# An antibody Fv against the PsbP protein of Verrucomicrobiales

Target, PsbP protein (possibly one domain of it): MIAFIPRACYLRYTLALAACSFAFVSCERVTERMEITQTREISSYEAKPKLNAYSQERFGDERLQWETPEGWSRAERSQMRPVNLTFGPNKEGECYLSMLPGGAGGVLANVNRWRKQMGQPEIGEEELATLPKKTLMGIEGVYVTVDGAYTNVGATEAKPDHRMLGIVAALGDAGLFVKMVGPKELVEENTPAFDQFVSSLSLRMPQQ

Starting antibody, heavy and light variable domains, each numbered sequentially: VH: EVKLHQSGAELVNPGASVKISCKAPGYISTDSFTEWVKQRPGHGLEWIGEIIEDYKYSNYNEKFKDKATFTADTSSNTAYMQLSSLTSDDSAVYYCAKDDWLYWGQGTTVTVSS VL: DIELTQSPSSMYASLGERVTITCKASQDVSGFLNWFQQKPGKSPKTLIYHADNLKDGVPSRFSGSGSGQDYSLIISSLEFEDMGIYYCLQYDIFSSTFGGGTKLELK

Predicted starting complex, target first:
Amino acid sequence: MIAFIPRACYLRYTLALAACSFAFVSCERVTERMEITQTREISSYEAKPKLNAYSQERFGDERLQWETPEGWSRAERSQMRPVNLTFGPNKEGECYLSMLPGGAGGVLANVNRWRKQMGQPEIGEEELATLPKKTLMGIEGVYVTVDGAYTNVGATEAKPDHRMLGIVAALGDAGLFVKMVGPKELVEENTPAFDQFVSSLSLRMPQQ
Amino acid sequence: EVKLHQSGAELVNPGASVKISCKAPGYISTDSFTEWVKQRPGHGLEWIGEIIEDYKYSNYNEKFKDKATFTADTSSNTAYMQLSSLTSDDSAVYYCAKDDWLYWGQGTTVTVSS
Amino acid sequence: DIELTQSPSSMYASLGERVTITCKASQDVSGFLNWFQQKPGKSPKTLIYHADNLKDGVPSRFSGSGSGQDYSLIISSLEFEDMGIYYCLQYDIFSSTFGGGTKLELK
Repeated sequence: MIAFIPRACYLRYTLALAACSFAFVSCERVTERMEITQTREISSYEAKPKLNAYSQERFGDERLQWETPEGWSRAERSQMRPVNLTFGPNKEGECYLSMLPGGAGGVLANVNRWRKQMGQPEIGEEELATLPKKTLMGIEGVYVTVDGAYTNVGATEAKPDHRMLGIVAALGDAGLFVKMVGPKELVEENTPAFDQFVSSLSLRMPQQ
Repeated sequence: EVKLHQSGAELVNPGASVKISCKAPGYISTDSFTEWVKQRPGHGLEWIGEIIEDYKYSNYNEKFKDKATFTADTSSNTAYMQLSSLTSDDSAVYYCAKDDWLYWGQGTTVTVSS
Repeated sequence: DIELTQSPSSMYASLGERVTITCKASQDVSGFLNWFQQKPGKSPKTLIYHADNLKDGVPSRFSGSGSGQDYSLIISSLEFEDMGIYYCLQYDIFSSTFGGGTKLELK
């Protein structure tokens, strides 16, 4: 069980389930956590969704935190990808978090956007309702797995034999997205790490 | 150096509308924000707002929400800003920028006649 | 809204001089801060992105530093072509804000 103290200290203290090294000063950055037996890097970043009033109330001054899975690397973050990770020997796997106000067209529309990127037909509300759920930052989201030929946004050529995993969650009018994509076998091999990353995503109150 | 192409200068009457285009080359991803900026002569830079067309998302600076409207054409990697109900205060150079502000357009001068 | 305070608003400097321009945010902008140069009649040109990354093609005499609320642009040895107006910009997920600008003139 991971426990958080509301007055989390980014540099002060951690009884971290997620501690990545035995002398890792992540204790100073994280509220109380259960200690774990493997090394993990704890990272933080203030993230404020592009907002409506409901999302601002929930995500206001909280700090985004995550743990980078072993073997994964941080890639250059961007406005669209405040958490941006790569994996695989040639960094051919990507996993990132996106946060957008306004729901970005809603859950079904975003699931279908991802399906289109993989060359798959759209689904309707009935099929959407049957998809598995997964918690993202305390919010229930739709868990999507799509196999196909991946066309990155803006690209003209599809990459065969890819898998996309992701969670689409809505919080009021805000959209939360965690997306992993890469060669199918690489994604299959890294699915446990995806689950670990998703479970590690949280918002922490700033120190006072 | 400049990699975004904007439409040409406009001379318009008060009360009219103008639509400025901003075309990005294909190597600039459409999943990045397109930003719009105003600069009046002798003034600094002022953020108007942003659009990301694949997410059907636009975000406007409150000051401009009744002045500017963003649209985009993903197939041509082109964003548009329409300015409405033009007055002399709207006479300025308008820029677009894209991809975490790494790339800028050359600017479009809008002159509202008196 | 986040406010950016640029200092100084204008300055004179000599060729070869080290120049520092500062940008202070009213709150933490998490390194989503860029520096631009604008010459008369030209569009802004990106020098530094994400606080401290030099954009390809920009001379190595330019550097950026800072975190949280406090950021700096440094020109290690001023050259004649460096005259112009310098702007910082924060572009956190939430909104974007320009600093007021710093006019750099040859002494």

Every structure, contact and binding verdict here is computed; none has been measured at the bench.

## Heavy CDR-H3 and light CDR-L1

The first candidate carries heavy D100W / light D28N. Heavy D100, in CDR-H3, lies against target S78 and its side chain hydrogen-bonds to the backbone of target Q79. Light D28, in CDR-L1, makes only slight contact with target R63. Entry: heavy D100W / light D28N, antibody against PsbP, a large predicted regression from the starting design. The model finds no reliable placement for either new side chain. A likely reason is that bulky, mostly nonpolar tryptophan cannot replace a small, charged residue that bonds to Q79, but the two changes are not separated. The starting design remains the best design so far.

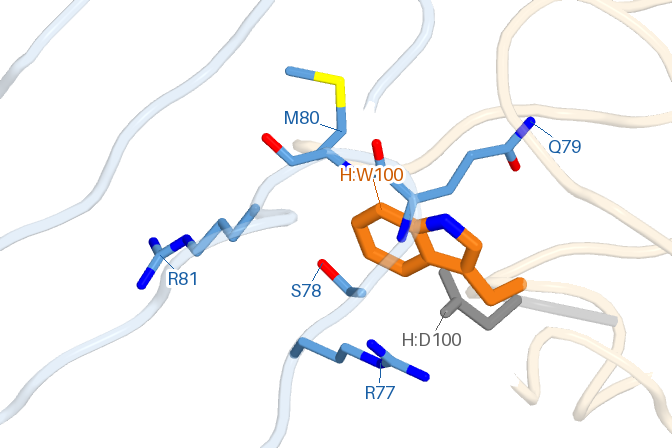
Close-up of heavy D100W, with the variant laid onto the earlier design's pose and target residues R77, S78, Q79, M80 and R81 drawn; the old side chain is gray, the new one orange and the target's residues blue. These views use one predicted model apiece and draw its polar contacts as dashes; a bond that most other predictions lack is treated as absent in the text.

The next candidate makes one change, light F32W. Light F32 sits in CDR-L1 and rests on target R77 and S78. Following light F32W, the target is predicted to be bound better than by the starting design. W32 covers the same two target residues, while the pose shifts and two hydrogen bonds disappear: heavy Y55 to target R113, and the backbone of light S30 to target R77. The larger aromatic surface of tryptophan probably suits the arginine side chain and its neighbor, and seems to outweigh those losses. Light W32 is carried forward in the new best design so far.

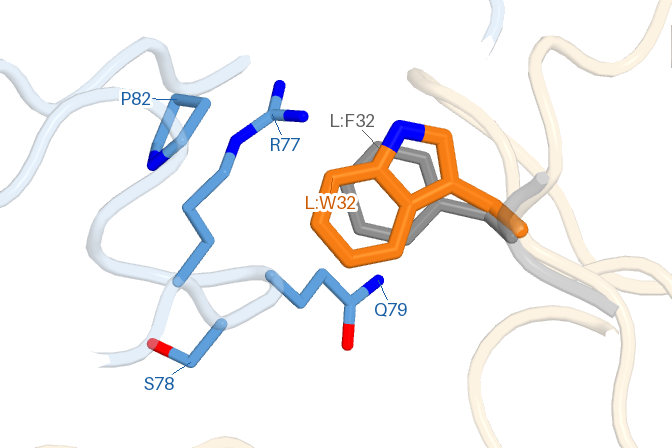
Close-up of light F32W, with the old binder laid onto the new pose and target residues R77, S78, Q79 and P82 drawn.

## Heavy CDR-H2 with the light-chain loops

Heavy Y55F / light S30Y comes next. Heavy Y55, in CDR-H2, reaches target M80, L100, R113 and F177; light S30, in CDR-L1, hydrogen-bonds to target R63. Relative to the best design so far, heavy Y55F / light S30Y is predicted to bind about the same. F55 keeps all four of the tyrosine's contacts and adds target A104. Light Y30 only grazes target G60, E62 and R63, and the backbone of light D92 gains a hydrogen bond to target Q79. The aromatic ring at heavy 55 probably does most of that residue's work, although light S30Y could be masking a small effect. Neither change is kept.

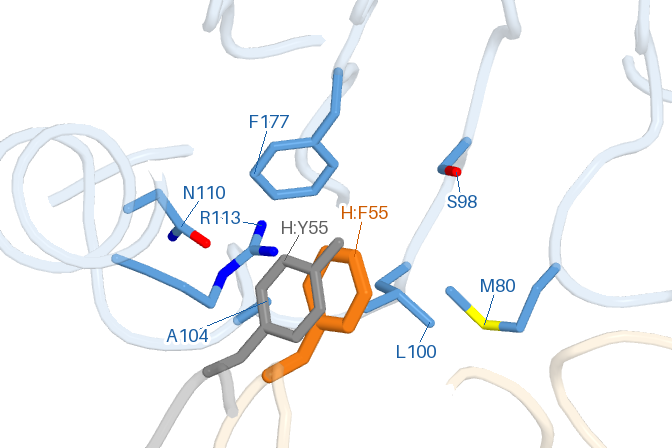
Close-up of heavy Y55F, with target residues M80, S98, L100, A104, N110, R113 and F177 drawn.

The following candidate combines heavy Y57I / light I93A. Heavy Y57, in CDR-H2, touches target P101, and light I93, in CDR-L3, touches target M99. It is through heavy Y57I / light I93A that the antibody is modified, and its predicted affinity for the target falls sharply. Neither new side chain can be placed with confidence. Both changes trim nonpolar surface, which may be the cause, but the pair does not show which loss matters more. The best design so far stands.

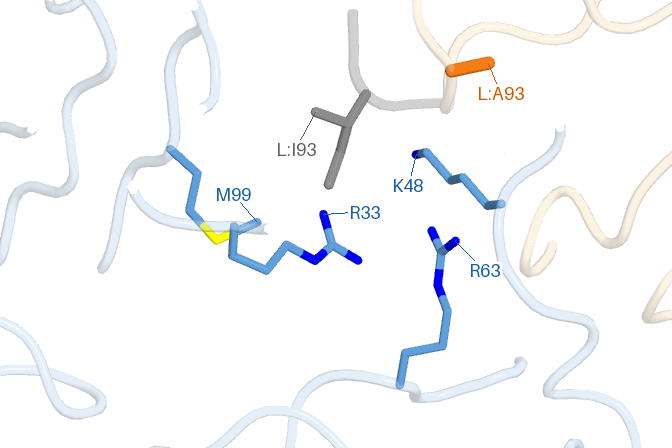
Close-up of light I93A, with the variant laid onto the earlier design's pose and target residues R33, K48, R63 and M99 drawn.

Light F94L is a single change in CDR-L3, where F94 lies against target P101. Entry: light F94L, antibody against PsbP, a predicted regression from the best design so far. The pose shifts, and L94 meets target N52 instead of P101. Heavy Y55 gains a hydrogen bond to target R113, but this does not rescue the prediction. Losing the flat aromatic ring beside a proline is the probable cost. Light F94 stays.

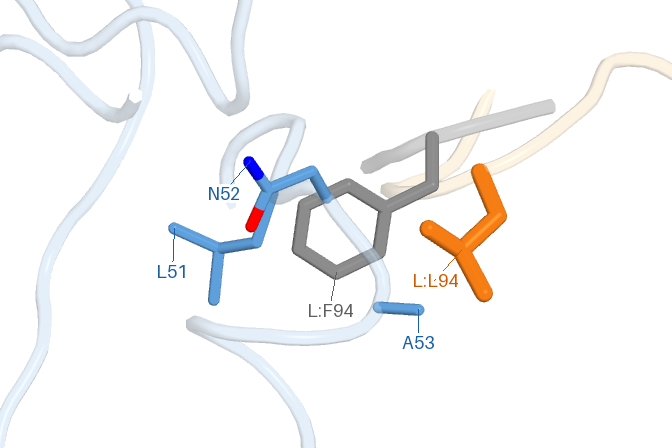
Close-up of light F94L, with the old binder laid onto the new pose and target residues L51, N52 and A53 drawn.

Heavy Y55S returns to the CDR-H2 residue that touches target M80, L100, R113 and F177. Following heavy Y55S, the target is predicted to be bound far worse than by the best design so far. The model no longer places this part of the interface reliably. Serine is probably too small to cover the surface that an aromatic ring fills. Heavy Y55 is retained.

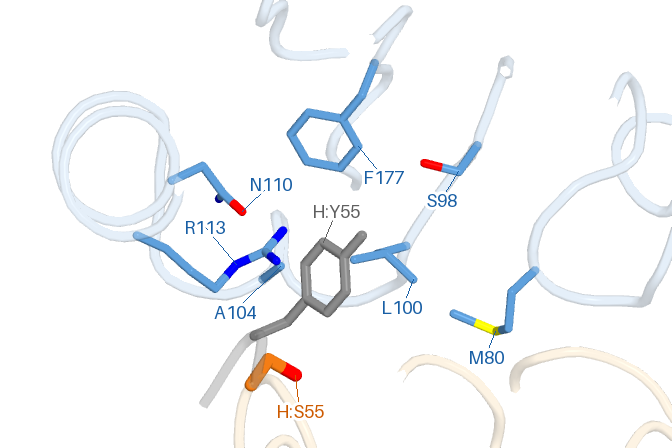
Close-up of heavy Y55S, with target residues M80, S98, L100, A104, N110, R113 and F177 drawn.

## Heavy CDR-H1 and CDR-H2

Another candidate carries heavy D31E / heavy S58T. Heavy D31, in CDR-H1, forms a salt bridge with target R81 and lies against target V153; heavy S58, in CDR-H2, has no steady target contact. Relative to the best design so far, heavy D31E / heavy S58T is predicted to bind better. E31 keeps V153 but now pairs with target R113, while T58 still has no steady contact. The pose shifts, and light S30 loses its hydrogen bond to target R63. Glutamate keeps the negative charge on a longer side chain, which may help it among the target's arginines, though S58T cannot be ruled out as a contributor. Both changes are carried forward.

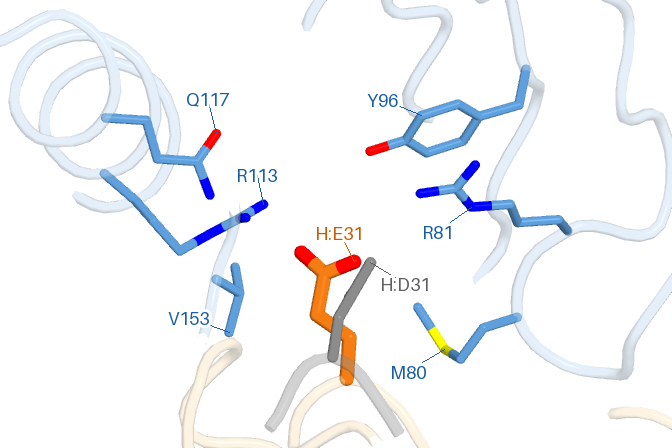
Close-up of heavy D31E, with target residues M80, R81, Y96, R113, Q117 and V153 drawn.

Heavy I52W replaces a CDR-H2 residue that rests on target M80. It is through heavy I52W that the antibody is modified, and its predicted affinity for the target drops steeply. No dependable placement emerges for W52. The likeliest explanation is that tryptophan is too large for the space isoleucine occupies. Heavy I52 is kept.

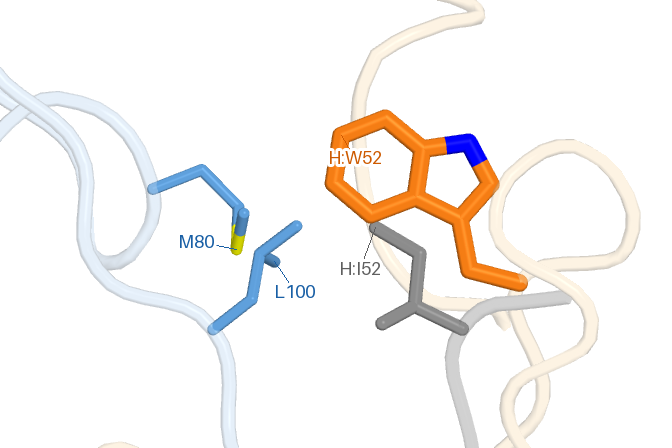
Close-up of heavy I52W, with target residues M80 and L100 drawn.

The same position changes again in heavy I52A / heavy D54E. I52 rests on target M80, and D54, also in CDR-H2, lightly touches target R113 and V153. Entry: heavy I52A / heavy D54E, antibody against PsbP, a predicted regression from the best design so far. A52 scarcely reaches M80. E54 makes much more contact: it lies against R113 and V153, hydrogen-bonds to target Q117, and its backbone bonds to R113. Heavy E31 meanwhile swaps its salt bridge from R113 to target R81, and light S30 regains its bond to target R63. The lost nonpolar contact at 52 may outweigh these polar gains, but the pair does not isolate it. Neither change is kept.

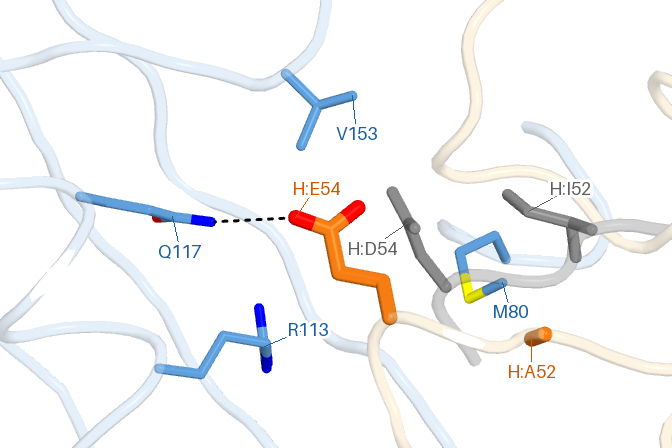
Close-up of heavy D54E and heavy I52A, with target residues M80, R113, Q117 and V153 drawn.

Heavy Y57F removes only a hydroxyl from a CDR-H2 residue that covers target L100, P101, G102 and G103. Following heavy Y57F, the target is predicted to be bound far worse than by the best design so far. F57 keeps P101, G102 and G103 but loses L100, as does heavy F33. New contacts appear elsewhere: heavy E31 pairs with target K179, light H50 lies against target R77, and the backbone of light D92 bonds to target Q79. These contacts do not account for so large a drop. Heavy Y57 stays.

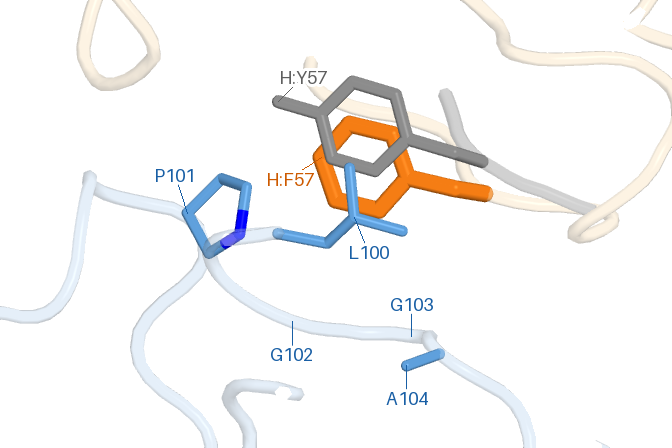
Close-up of heavy Y57F, with target residues L100, P101, G102, G103 and A104 drawn.

## Heavy CDR-H2 and light CDR-L3

Position 57 changes once more in heavy Y57S / light S96R. Y57 covers target L100, P101, G102 and G103, while light S96, in CDR-L3, has no steady target contact. Relative to the best design so far, heavy Y57S / light S96R is expected to bind better. The S57 side chain hydrogen-bonds to the backbone of target P101, and light R96 just grazes target Q79. As the pose shifts, heavy F33 and N59 come to rest on P101, and heavy E35 hydrogen-bonds to Q79. A small polar residue at 57 may let its neighbors approach more closely, though light S96R may share the credit. Both changes are carried forward.

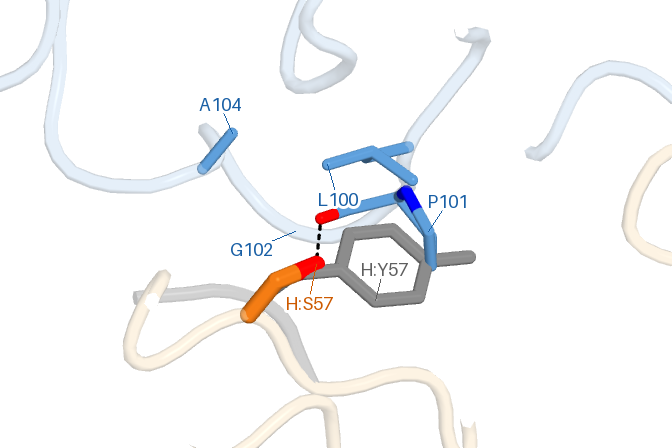
Close-up of heavy Y57S, with the old binder laid onto the new pose and target residues L100, P101, G102 and A104 drawn.

## Heavy CDR-H1 and neighboring loops

Heavy E31Q / light R96N follows. In the current pose, heavy E31 rests on target V153 without a salt bridge, and light R96 grazes target Q79. It is through heavy E31Q / light R96N that the antibody is modified, and its predicted affinity for the target falls sharply. This happens even though Q31 touches target M80 and V153 and hydrogen-bonds to target R81, and N96 hydrogen-bonds to Q79. Light S30 and H50 also gain contacts, with target R63 and R77. Against that, heavy F33 loses M80 and L100, and heavy E35 loses its bond to Q79. Removing a negative charge near arginines may contribute, but light R96N changes too. The best design so far is unchanged.

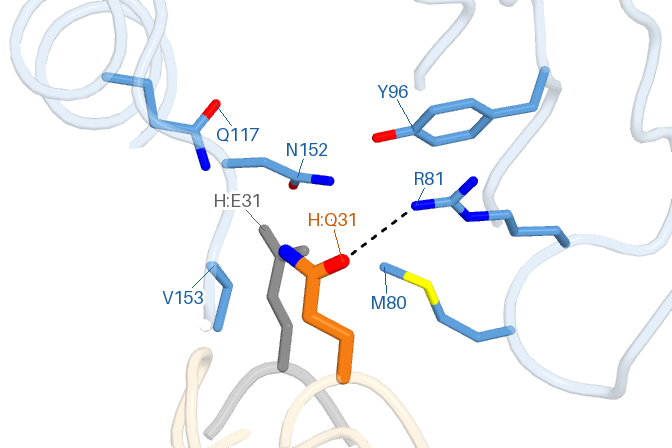
Close-up of heavy E31Q, with target residues M80, R81, Y96, Q117, N152 and V153 drawn.

Heavy E31Y tests the same residue, which rests on target V153, by itself. Entry: heavy E31Y, antibody against PsbP, a large predicted regression from the best design so far. Y31 has no trustworthy placement. Tyrosine is both bulkier than glutamate and uncharged, and either difference could be responsible. Heavy E31 stays.

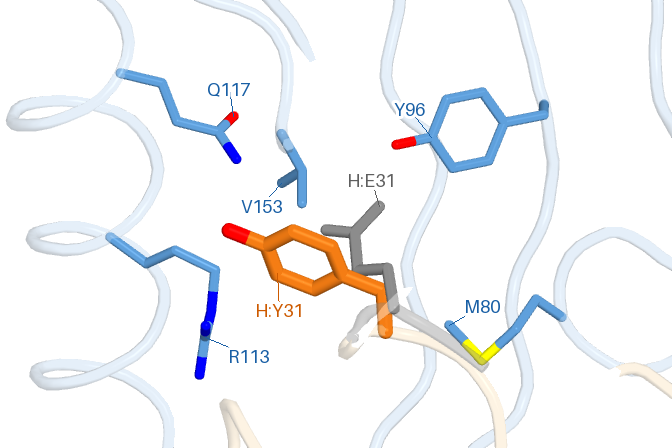
Close-up of heavy E31Y, with the variant laid onto the earlier design's pose and target residues M80, Y96, R113, Q117 and V153 drawn.

Heavy S32Y / heavy S57Y alters CDR-H1 and CDR-H2 together. S32 slightly touches target M80, and the S57 side chain hydrogen-bonds to the backbone of target P101. Following heavy S32Y / heavy S57Y, the target is predicted to be bound far worse than by the best design so far. Y32 gains nothing over serine. Y57 spreads over target L100, P101 and G102, but heavy F33 and N59 leave P101, and heavy E35 loses its bond to target Q79. The bulk of tyrosine at 57 may push these neighbors away, although S32Y could also contribute. Both serines remain.

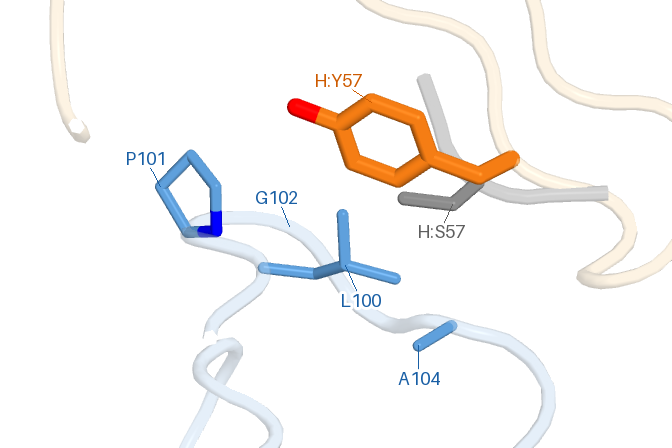
Close-up of heavy S57Y, with target residues L100, P101, G102 and A104 drawn.

## Light CDR-L1 and CDR-L3, then heavy CDR-H2

Light D28K / light Y91D pairs two light-chain loops. D28 grazes target R63, and Y91, in CDR-L3, lies against target Q79. Relative to the best design so far, light D28K / light Y91D is predicted to bind worse. Yet K28 forms a salt bridge with target E62, and D91 both touches and hydrogen-bonds to Q79. Heavy I52 also gains target L100, the backbone of heavy D100 bonds to Q79, and light H50 reaches target R77. The contacts do not explain the decline; the lost aromatic ring at 91 is one possibility. Neither change is kept.

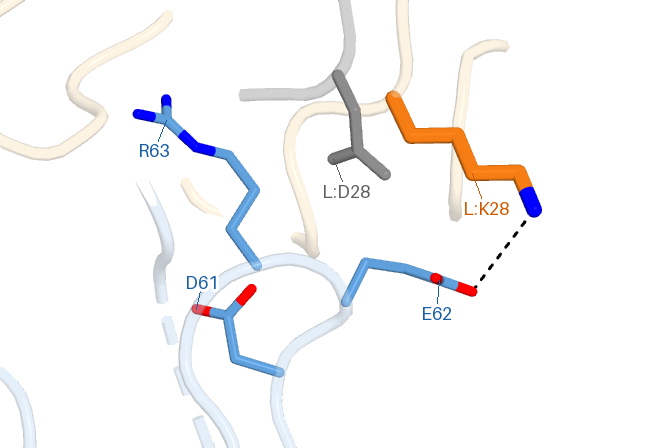
Close-up of light D28K, with target residues D61, E62 and R63 drawn.

Heavy Y55V revisits CDR-H2, where Y55 now touches target M80, L100, A104, N110, R113 and F177. It is through heavy Y55V that the antibody is modified, and its predicted affinity for the target falls heavily. V55 retains only L100 and A104, in a different pose. Valine probably has too little surface to span this patch. Heavy Y55 remains.

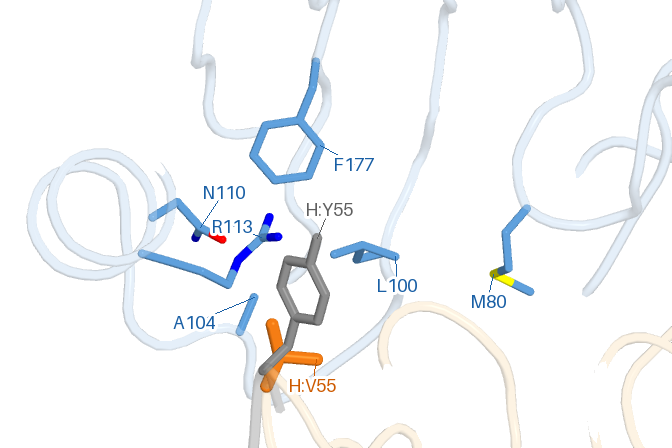
Close-up of heavy Y55V, with target residues M80, L100, A104, N110, R113 and F177 drawn.

Heavy Y55F tests that residue, with the same six target contacts, by itself. Entry: heavy Y55F, antibody against PsbP, essentially no predicted change from the best design so far. F55 holds M80, L100 and R113, and light W32 additionally meets target Q79. The ring appears to matter more than the hydroxyl. The change is not carried forward.

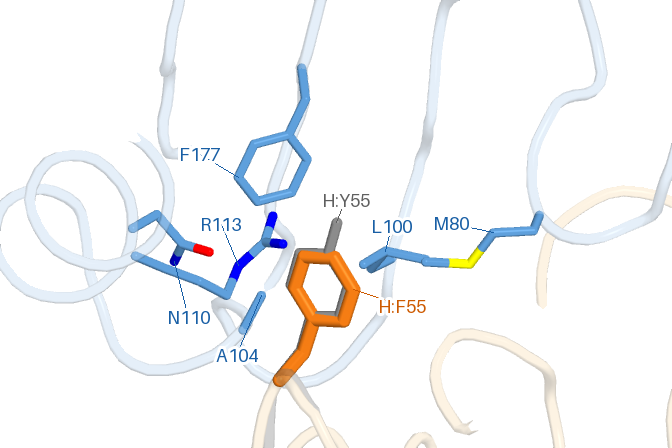
Close-up of heavy Y55F, with target residues M80, L100, A104, N110, R113 and F177 drawn.

## The assembled interface

The overall best is the design with heavy D31E, Y57S and S58T and light F32W and S96R, predicted to bind far better than the starting antibody.

Final antibody, heavy and light variable domains: VH: EVKLHQSGAELVNPGASVKISCKAPGYISTESFTEWVKQRPGHGLEWIGEIIEDYKSTNYNEKFKDKATFTADTSSNTAYMQLSSLTSDDSAVYYCAKDDWLYWGQGTTVTVSS VL: DIELTQSPSSMYASLGERVTITCKASQDVSGWLNWFQQKPGKSPKTLIYHADNLKDGVPSRFSGSGSGQDYSLIISSLEFEDMGIYYCLQYDIFSRTFGGGTKLELK

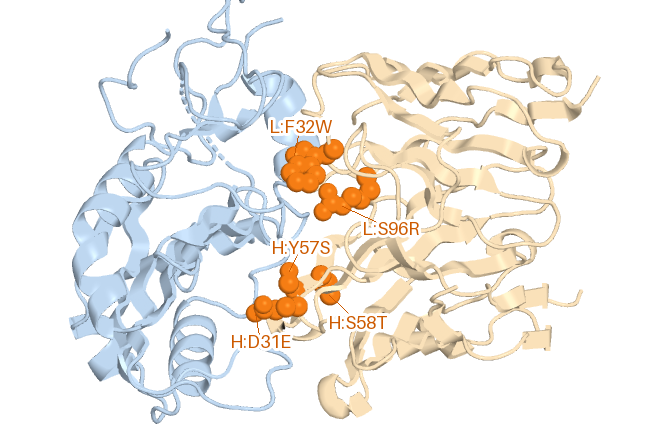
The whole final complex, with the target pale blue, the binder pale orange, and the side chains that differ from the start shown as orange spheres.

## What this target wants from a binder

The predictions favor an aromatic side chain at heavy 55, spanning target M80, L100 and R113. Phenylalanine is predicted to perform about as well as tyrosine, while serine and valine do far worse.

Beside it, heavy 52 favors a mid-sized nonpolar residue against M80: tryptophan is predicted to be far worse, and alanine worse, though alanine was tested only alongside D54E. Heavy 57 favors small, polar serine at P101. Isoleucine, phenylalanine and tyrosine all fare badly there in the predictions, but only phenylalanine was tested alone against the best design of its time, and serine arrived with light S96R.

At heavy 31, near R81, R113 and V153, glutamate is favored. Its predicted advantage over aspartate is shared with S58T, and the poor showing of glutamine with light R96N; tyrosine fares badly by itself.

On the light chain, tryptophan at 32 is predicted to suit R77 and S78 better than phenylalanine, and phenylalanine at 94 is preferred to leucine near P101. Keeping heavy D100, light Y91 and light I93 looks prudent, but each was changed only alongside another residue.

What the predictions advise against is bulk at heavy 52 or 57, loss of the ring at heavy 55, and loss of charge at heavy 31. New hydrogen bonds or salt bridges are also no guarantee: several candidates gain them and are still predicted to bind worse.